Engineer: How does a small protein cover exposed hydrophobic side chains on a β-sheet while satisfying the backbone and charged groups around them? That is the problem on this 3'-5' exonuclease from Paraclostridium.

The target sequence is: MKSILNDVVYLNIVTSGLNSNTSEIIEIAAIKVINNEVFKFNTLIRPYEEVPVSVFGTCKNLKQNDLDKAPTIYQIRNKFIDFIKDYPIICHDLKSKKCFLDKYILKIKD

The starting minibinder is: MKIDYEKLLAKVEESAQNRQFKEILKMIMELIKLKKSQGDDDVEEFVDEDDGDFVINKDLSLSIFRIKKN

In silico complex, binder last:
């Protein structure tokens, strides 16, 4: 792999808490850079459980009603997988996110 | 082939009104800074316990990985 700035997907997810056993993914954002072209994927995700009020304090402009109108993770999972295909994915704090990704969306591979 | 960093940043900055895309922009800027500090060579670091994902830089908490398809 000669370059990590092109032909990759940059990923950010937002969760309702730190523990994947009690918390859920509530937003996915990804930017795919292919041959210097930029493609975007962004969706809120409707949680199974109501989100703690403190989360809305840190996510300005986000309200519980916005999440209630969002698709479920199962409704968007295939669209997200089609967006990322087999491109490498770059993210911050993979260790904290891996359990959420493995549980709800993806199996992470080397 | 070098990426035109200014064009890349400009295209991503067009979306930075979204908070989550702003965080991705920060990630890209960190990677560009890392490449400049180490010359123009690609930089990869290994994560020794996770099924082939890589730690790009431990100080920046950046990792690269792929999904496993069914």
């Amino acid at each position: 792999m000669k370059s990590i700035l092109n032909d990759v997907v940059y990923l950010n997810i937002v969760t309702s808490g730190l523990n994947s056993n009690t918390s859920e993914i509530i937003e996915i954002a990804a930017i795919k850079v292919i041959n210097n072209e930029v493609f975007k994927f962004n969706t809120l995700i409707r949680p199974y459980e109501e989100v703690p009020v403190s989360v809305f304090g840190t996510c300005k402009n986000l309200k519980q009603n916005d999440l209630d109108k969002a698709p479920t993770i199962y409704q968007i999972r295939n669209k997200f997988i089609d967006f990322i295909k087999d491109y490498p994915i770059i993210c911050h704090d993979l260790k904290s996110k891996k359990c959420f990704l493995d549980k709800y969306i993806l199996k992470i591979k080397d | 082939m070098k990426i035109d960093y200014e064009k890349l940043l400009a295209k991503v900055e067009e979306s930075a009104q979204n908070r989550q895309f702003k965080e991705i922009l920060k990630m890209i800027m960190e990677l560009i800074k890392l490449k400049k500090s180490q010359g123009d060579d690609d930089v990869e670091e290994f994560v020794d316990e996770d099924d082939g994902d890589f730690v790009i830089n431990k100080d920046l908490s950046l990792s690269i990985f792929r999904i496993k398809k069914n």

Analyst: The structures are model-generated and the binding effects are predicted from them, so neither is measured.

Engineer: Binder Glu44, in helix 3, rests against target Met1. What is the verdict on Glu44Asp: tighter, looser or the same?

Analyst: About the same, by prediction. The shorter acid only grazes target Met1 and Lys2, suggesting the old contact matters little. The starting design remains the baseline.

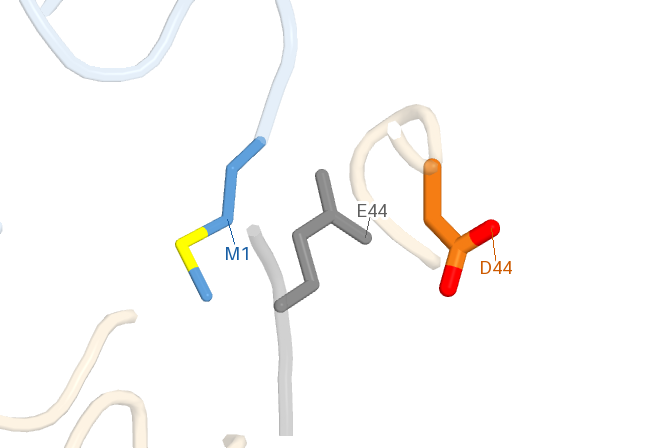
Glu44Asp beside target Met1, with the old side chain gray, the new one orange and the target blue. In every panel, a dashed line is a polar contact in that particular model; the discussion ignores those that don't recur across predictions.

Engineer: Binder Arg19, in helix 2, touches target Lys60, while loop residue Asp51 has no steady partner. Is the Arg19Ile, Asp51His variant a stronger binder?

Analyst: No, it is predicted to bind about as well, so neither swap stays. Ile19 brushes target Cys59, and His51 finds no partner.

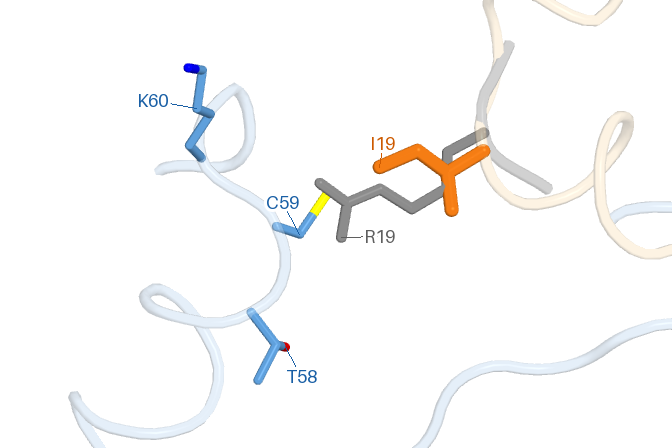
Arg19Ile near target Thr58, Cys59 and Lys60.

Engineer: Binder loop residue Ile3 touches target Leu5 and Asn6, and Leu8 in helix 1 meets target Val33. Would Ile3Val and Leu8Ile, with Glu44Asp again, mature affinity?

Analyst: Yes, predicted affinity rises, making this the baseline. Val3 keeps target Leu5, Ile8 adds target Asn36, and Asp44 has no steady contact. Binder Lys2 and Asp4 gain backbone hydrogen bonds to that asparagine, so the N-terminus may sit better.

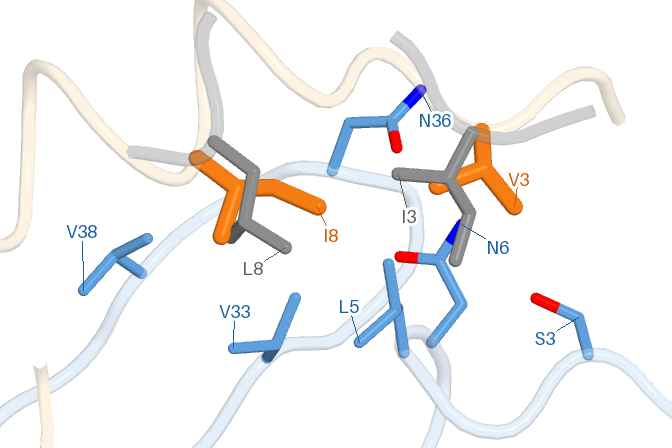
Ile3Val and Leu8Ile near target Leu5, Val33 and Asn36.

Engineer: In binder helix 2, Phe21 covers target Ala29, Ile31 and Lys40 through Asn42, and Ile32 touches target Leu5. Loop residue Ile67 meets target Ile84, Ile89 and Leu106. Your verdict on Phe21Tyr, Ile32Asp and Ile67Val?

Analyst: Looser in the model, so they are dropped. Tyr21 hydrogen-bonds to target Asn42's backbone but loses target Phe41, Asp32 disengages, and Val67 keeps only target Leu106. Reduced hydrophobic contact is a plausible shared cause.

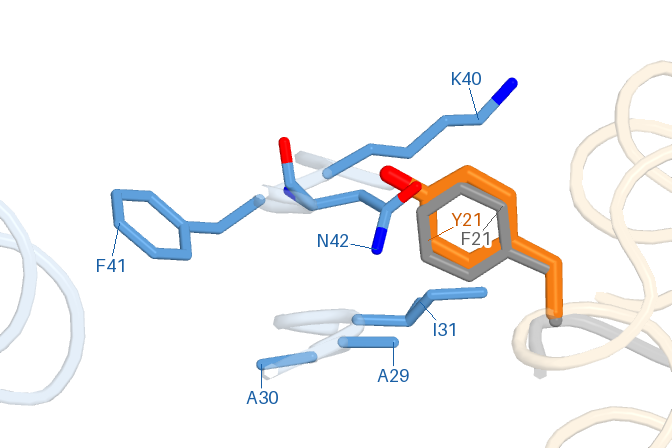
Phe21Tyr among target Ala29, Ile31, Phe41 and Asn42.

Engineer: Binder Ser61, in strand 2, pairs backbones with target Asp93, and Ile67 has those same hydrophobic partners. Is Ser61Asn with Ile67Arg stronger?

Analyst: Yes, it is predicted stronger and becomes the baseline. Asn61 keeps the pairing and adds a side-chain hydrogen bond to target Asp93. Arg67 lies against target Ile84 and Leu106, bonds to target Lys85's backbone and forms a salt bridge with target Asp86. Its hydrocarbon stem and charged tip seem suited to this mixed surface, though either swap could be responsible.

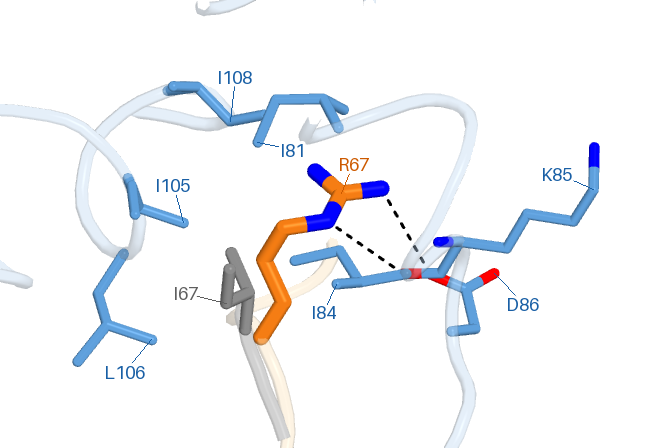
Ile67Arg near target Ile84, Lys85, Asp86 and Leu106.

Engineer: Binder Phe65, in strand 2, contacts target Ile89, Cys91, Leu94, Leu101 and Leu106. Would Phe65His mature affinity?

Analyst: No, it erodes predicted affinity, so Phe65 stays. Histidine preserves backbone pairing with target Ile89 but packs only against target Leu94. A smaller, polar ring probably fills this hydrophobic pocket poorly.

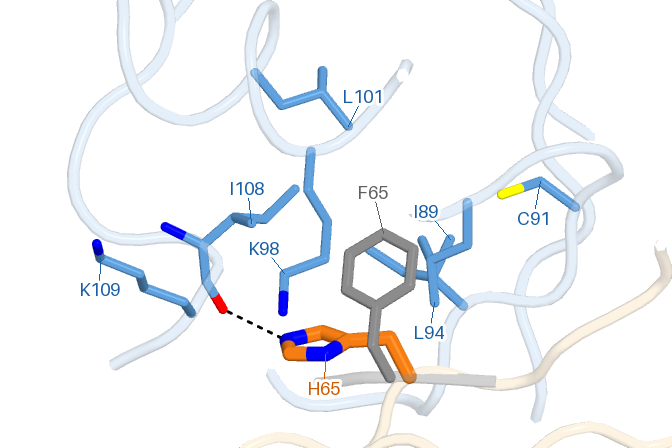
Phe65His among target Ile89, Cys91, Leu94 and Leu101.

Engineer: Binder Leu31, in helix 2, touches target Ile4, Leu5, Tyr10 and Ile90. Ile56, in strand 1, also meets target Ile90, and Arg67 bridges to target Asp86. How do Leu31Phe, Ile56Met and Arg67Gln fare?

Analyst: Predicted binding is far looser, and none is kept. Phe31 retains its partners, Met56 loses contact, and Gln67 gives up target Ile84 and Asp86. Those losses, or crowding by the ring, could contribute.

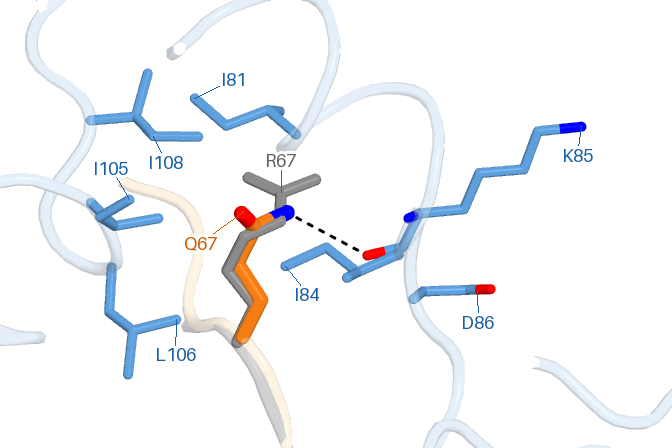
Arg67Gln near target Ile84, Lys85, Asp86 and Leu106.

Engineer: Binder Leu62, in strand 2, leans on target His92. Is the Leu62Ser variant stronger?

Analyst: No, it is predicted far weaker, so leucine stays. Serine only skims target Ile90 through His92. Binder Met27 also loses target Tyr10, and binder Glu30 its bond to target His92, suggesting that leucine's bulk supports helix 2 as well.

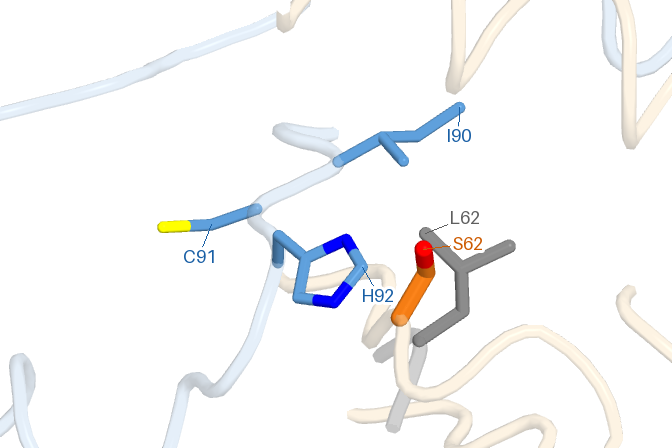
Leu62Ser beside target Ile90, Cys91 and His92.

Engineer: Binder Val43, in helix 3, touches target Ile4. Is Val43Ser affinity-maturing?

Analyst: No, computed affinity stays flat and the baseline holds. Serine merely brushes target Met1, so the valine contact seems dispensable.

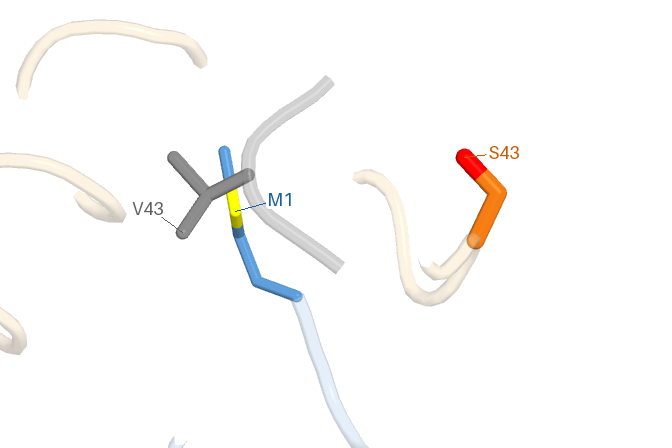
Val43Ser near target Met1.

Engineer: Binder Tyr5, in helix 1, touches target Leu5, Glu30 bonds to target His92, and loop residue Lys69 meets target Asp86. Your verdict on Tyr5Gly, Glu30Gly and Lys69Asp?

Analyst: Looser by prediction, so they are dropped. Gly5 scarcely reaches target Leu5, and the other two lose contact. Glycines may destabilize the helices, and Asp69 may repel target Asp86.

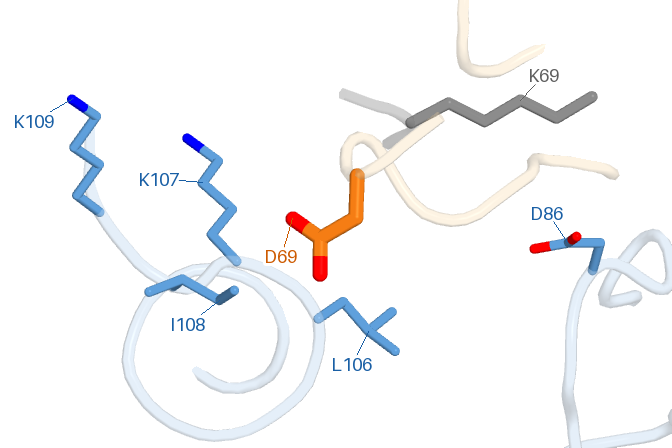
Lys69Asp near target Asp86 and Lys107.

Engineer: Binder Val3 touches target Leu5, Arg19 bonds to target Thr58's backbone, and Met27 in helix 2 spans target Tyr10 and Ile90 through His92. Do Val3Ser, Arg19Asn and Met27Ile make a stronger binder?

Analyst: No, a weaker one in the model, and the baseline holds. Ser3 disengages, Asn19 grazes target Lys60, and Ile27 keeps only target Tyr10. Branched isoleucine probably lacks methionine's reach, though all three lose contacts.

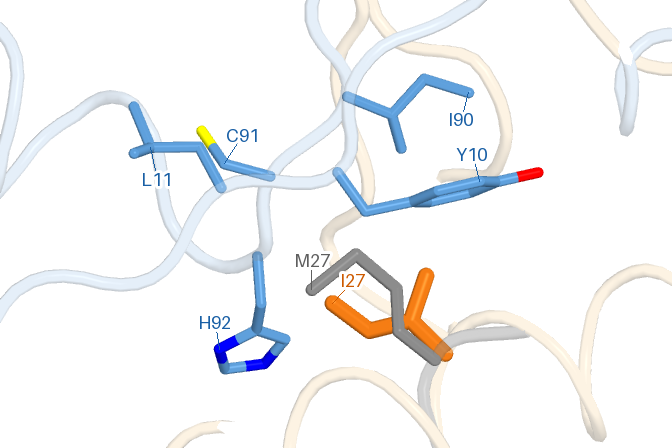
Met27Ile among target Tyr10, Ile90, Cys91 and His92.

Engineer: Binder Lys11, in helix 1, contacts target Val38 and Lys40, Val43 meets target Ile4, and Asp44 now contacts target Met1, Lys2 and Ile4. Would Lys11Glu, Val43Tyr and Asp44Pro mature affinity?

Analyst: No, expected affinity stays flat, and none is kept. Glu11 adds a bond to target Val38's backbone but approaches the like-charged target Glu37. Tyr43 keeps its partner and Pro44 disengages. Gains and losses may cancel.

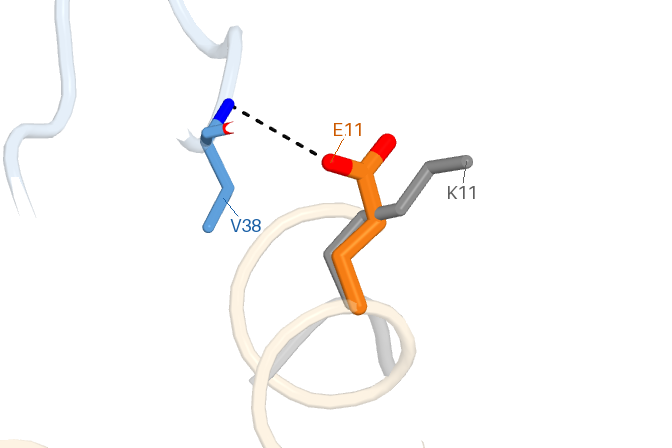
Lys11Glu beside target Val38.

Engineer: Binder Glu14, in helix 1, just grazes target Lys40. Is Glu14Gln tighter, looser or the same?

Analyst: The same by prediction, so Glu14 stays. Glutamine's contact is equally faint, and the charge appears unimportant.

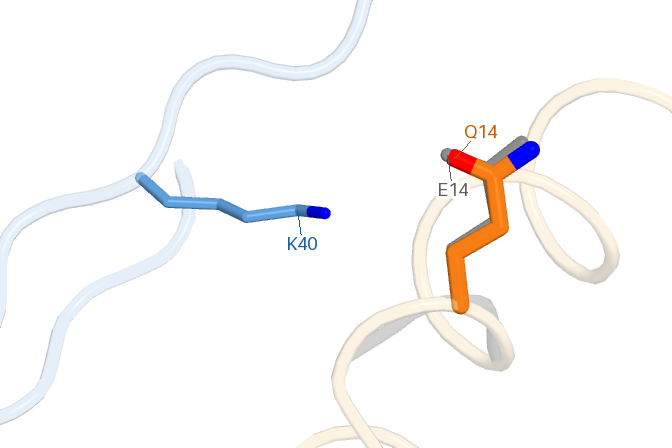
Glu14Gln near target Lys40.

Engineer: Binder Tyr5 still rests on target Leu5. Is the Tyr5Pro variant stronger?

Analyst: Yes, it is predicted stronger and becomes the baseline. Proline keeps that contact, and binder Lys35 joins it. Binder Lys11 and Asp48 gain salt bridges with target Glu37 and Lys2, respectively. Unlike flexible glycine, proline may steady the start of helix 1.

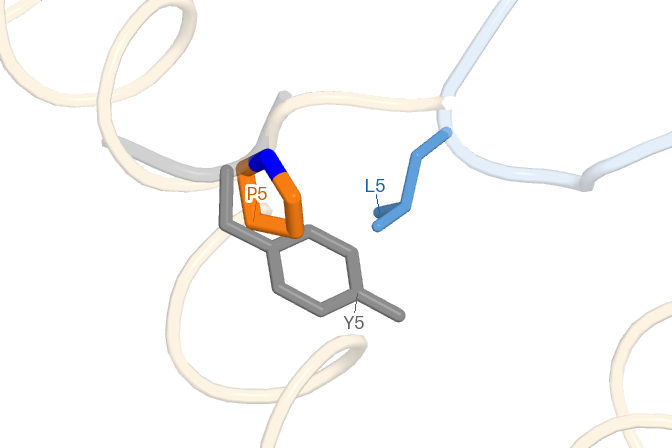
Tyr5Pro beside target Leu5.

Engineer: Binder Phe54, in strand 1, has no steady target contact, Asn61 bonds to target Asp93, and Phe65 fills its pocket. Would Phe54Asn, Asn61Gly and Phe65Met mature affinity?

Analyst: No, modelled affinity erodes, so they are dropped. Asn54 has no partner, Gly61 keeps only backbone pairing, and Met65 gains target Leu106 but loses target Cys91, Leu101 and Ile108. Poorer packing or less stable strands could explain it.

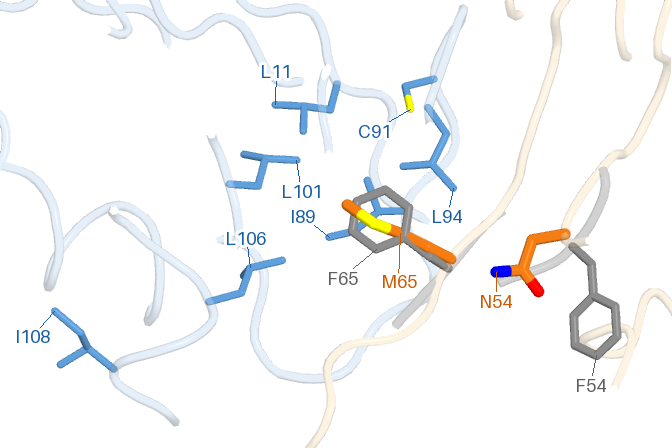
Phe65Met and Phe54Asn, with target Ile89, Cys91, Leu94 and Leu101.

Engineer: Binder loop residue Asp53 touches target Leu94 and bridges to target Lys98. Your verdict on Asp53Pro?

Analyst: About the same in the model, so the baseline holds. Proline meets target Ile108 instead, apparently an even trade.

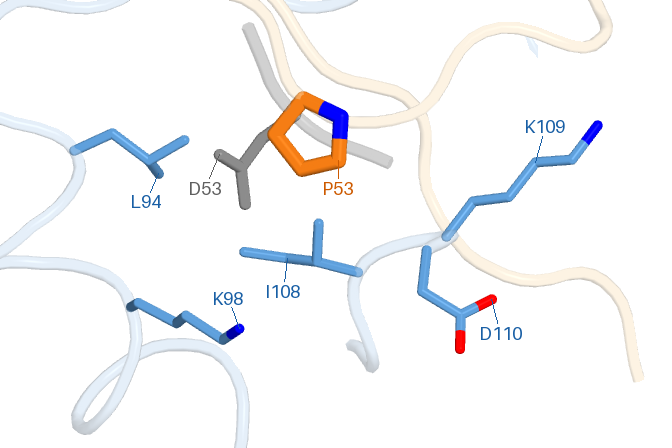
Asp53Pro near target Leu94, Lys98 and Ile108.

Engineer: Binder Phe21 still covers the patch around target Ile31, and loop residue Lys68 contacts target Lys107 and Lys109. Is Phe21Thr with Lys68Asp stronger?

Analyst: No, it is predicted weaker and is dropped. Thr21 reaches only target Lys40, while Asp68 keeps both partners. Losing the ring is the likelier cause, but no variant isolates it.

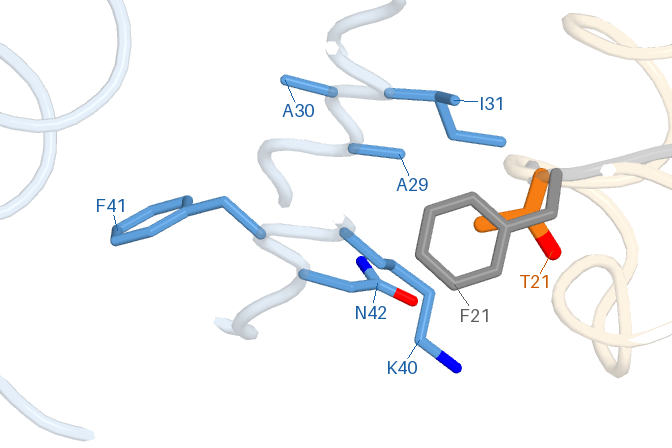
Phe21Thr among target Ala29, Ile31, Lys40 and Phe41.

Engineer: Binder loop residue Glu49 has no steady target contact. Would Glu49Ala mature affinity?

Analyst: No, predicted affinity stays flat, so Glu49 remains. Alanine makes no contact either.

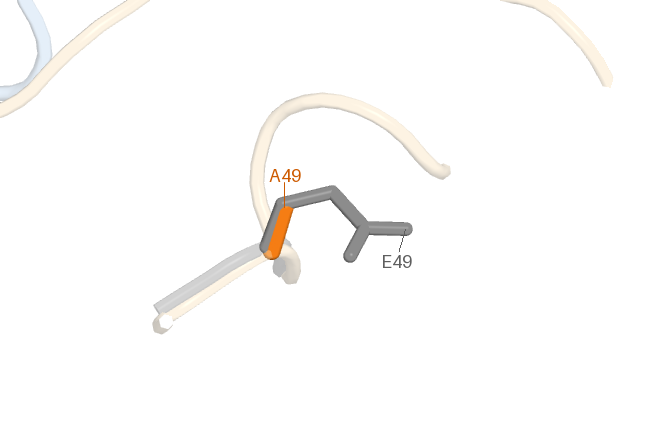
Glu49Ala, with no target residue near enough to draw.

Engineer: Binder Lys69 lies against target Asp86 and forms a salt bridge with it. Is Lys69Leu tighter, looser or the same?

Analyst: Tighter by prediction, and it is kept. Leucine still touches target Asp86, and binder Asp50 gains a backbone hydrogen bond to target Lys109. Yet binder positions 67 and 69 both lose their salt bridges, so the contacts don't readily explain the gain.

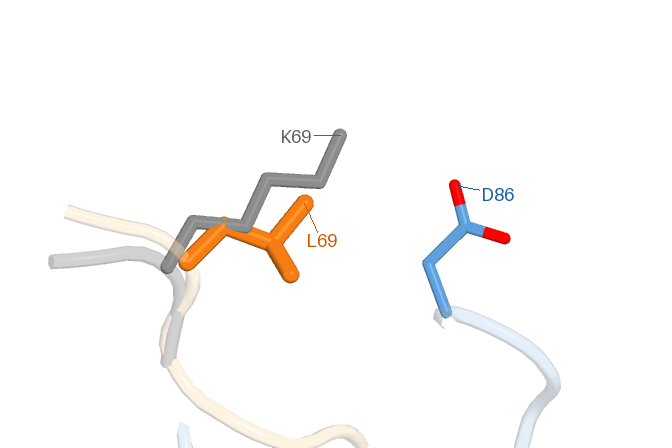
Lys69Leu beside target Asp86.

Engineer: Which design is best overall?

Analyst: The one carrying Ile3Val, Tyr5Pro, Leu8Ile, Glu44Asp, Ser61Asn, Ile67Arg and Lys69Leu. It is predicted to bind far better than the start, with a confidently modelled interface.

Its sequence is: MKVDPEKILAKVEESAQNRQFKEILKMIMELIKLKKSQGDDDVDEFVDEDDGDFVINKDLNLSIFRRKLN

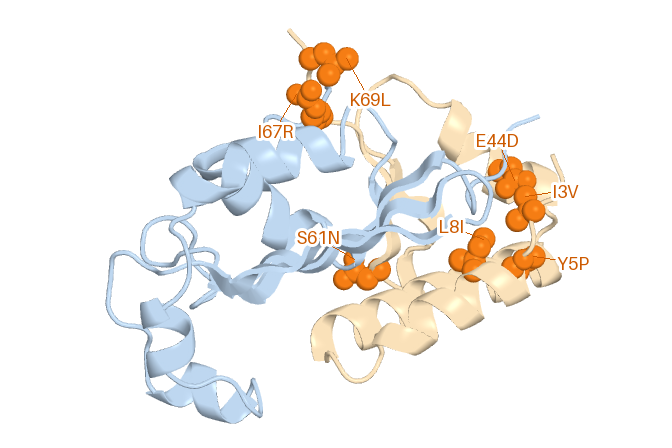
The final complex, with the target pale blue, the binder pale orange and the changed side chains as orange spheres.

Engineer: What does this target want from a binder?

Analyst: The predictions favor a binder strand that pairs with the backbone of target Ile89, Cys91 and Asp93 and carries bulky hydrophobic side chains. Single swaps support binder Leu62 and Phe65 most directly. Combined swaps suggest keeping aromatic Phe21 and long, flexible Met27 on binder helix 2, where the untested Gln20 and Ile24 also contact the sheet.

Around that core, the favored binder has hydrogen-bonding Asn61, long-reaching Arg67 and nonpolar Leu69, with aliphatic Val3 and Ile8 flanking a rigid Pro5. Binder positions 14, 43, 44, 49 and 53 tolerate the swaps tried. The predictions argue against shrinking the core side chains or making them polar and, less certainly, against glycine in the helices or an acid beside target Asp86.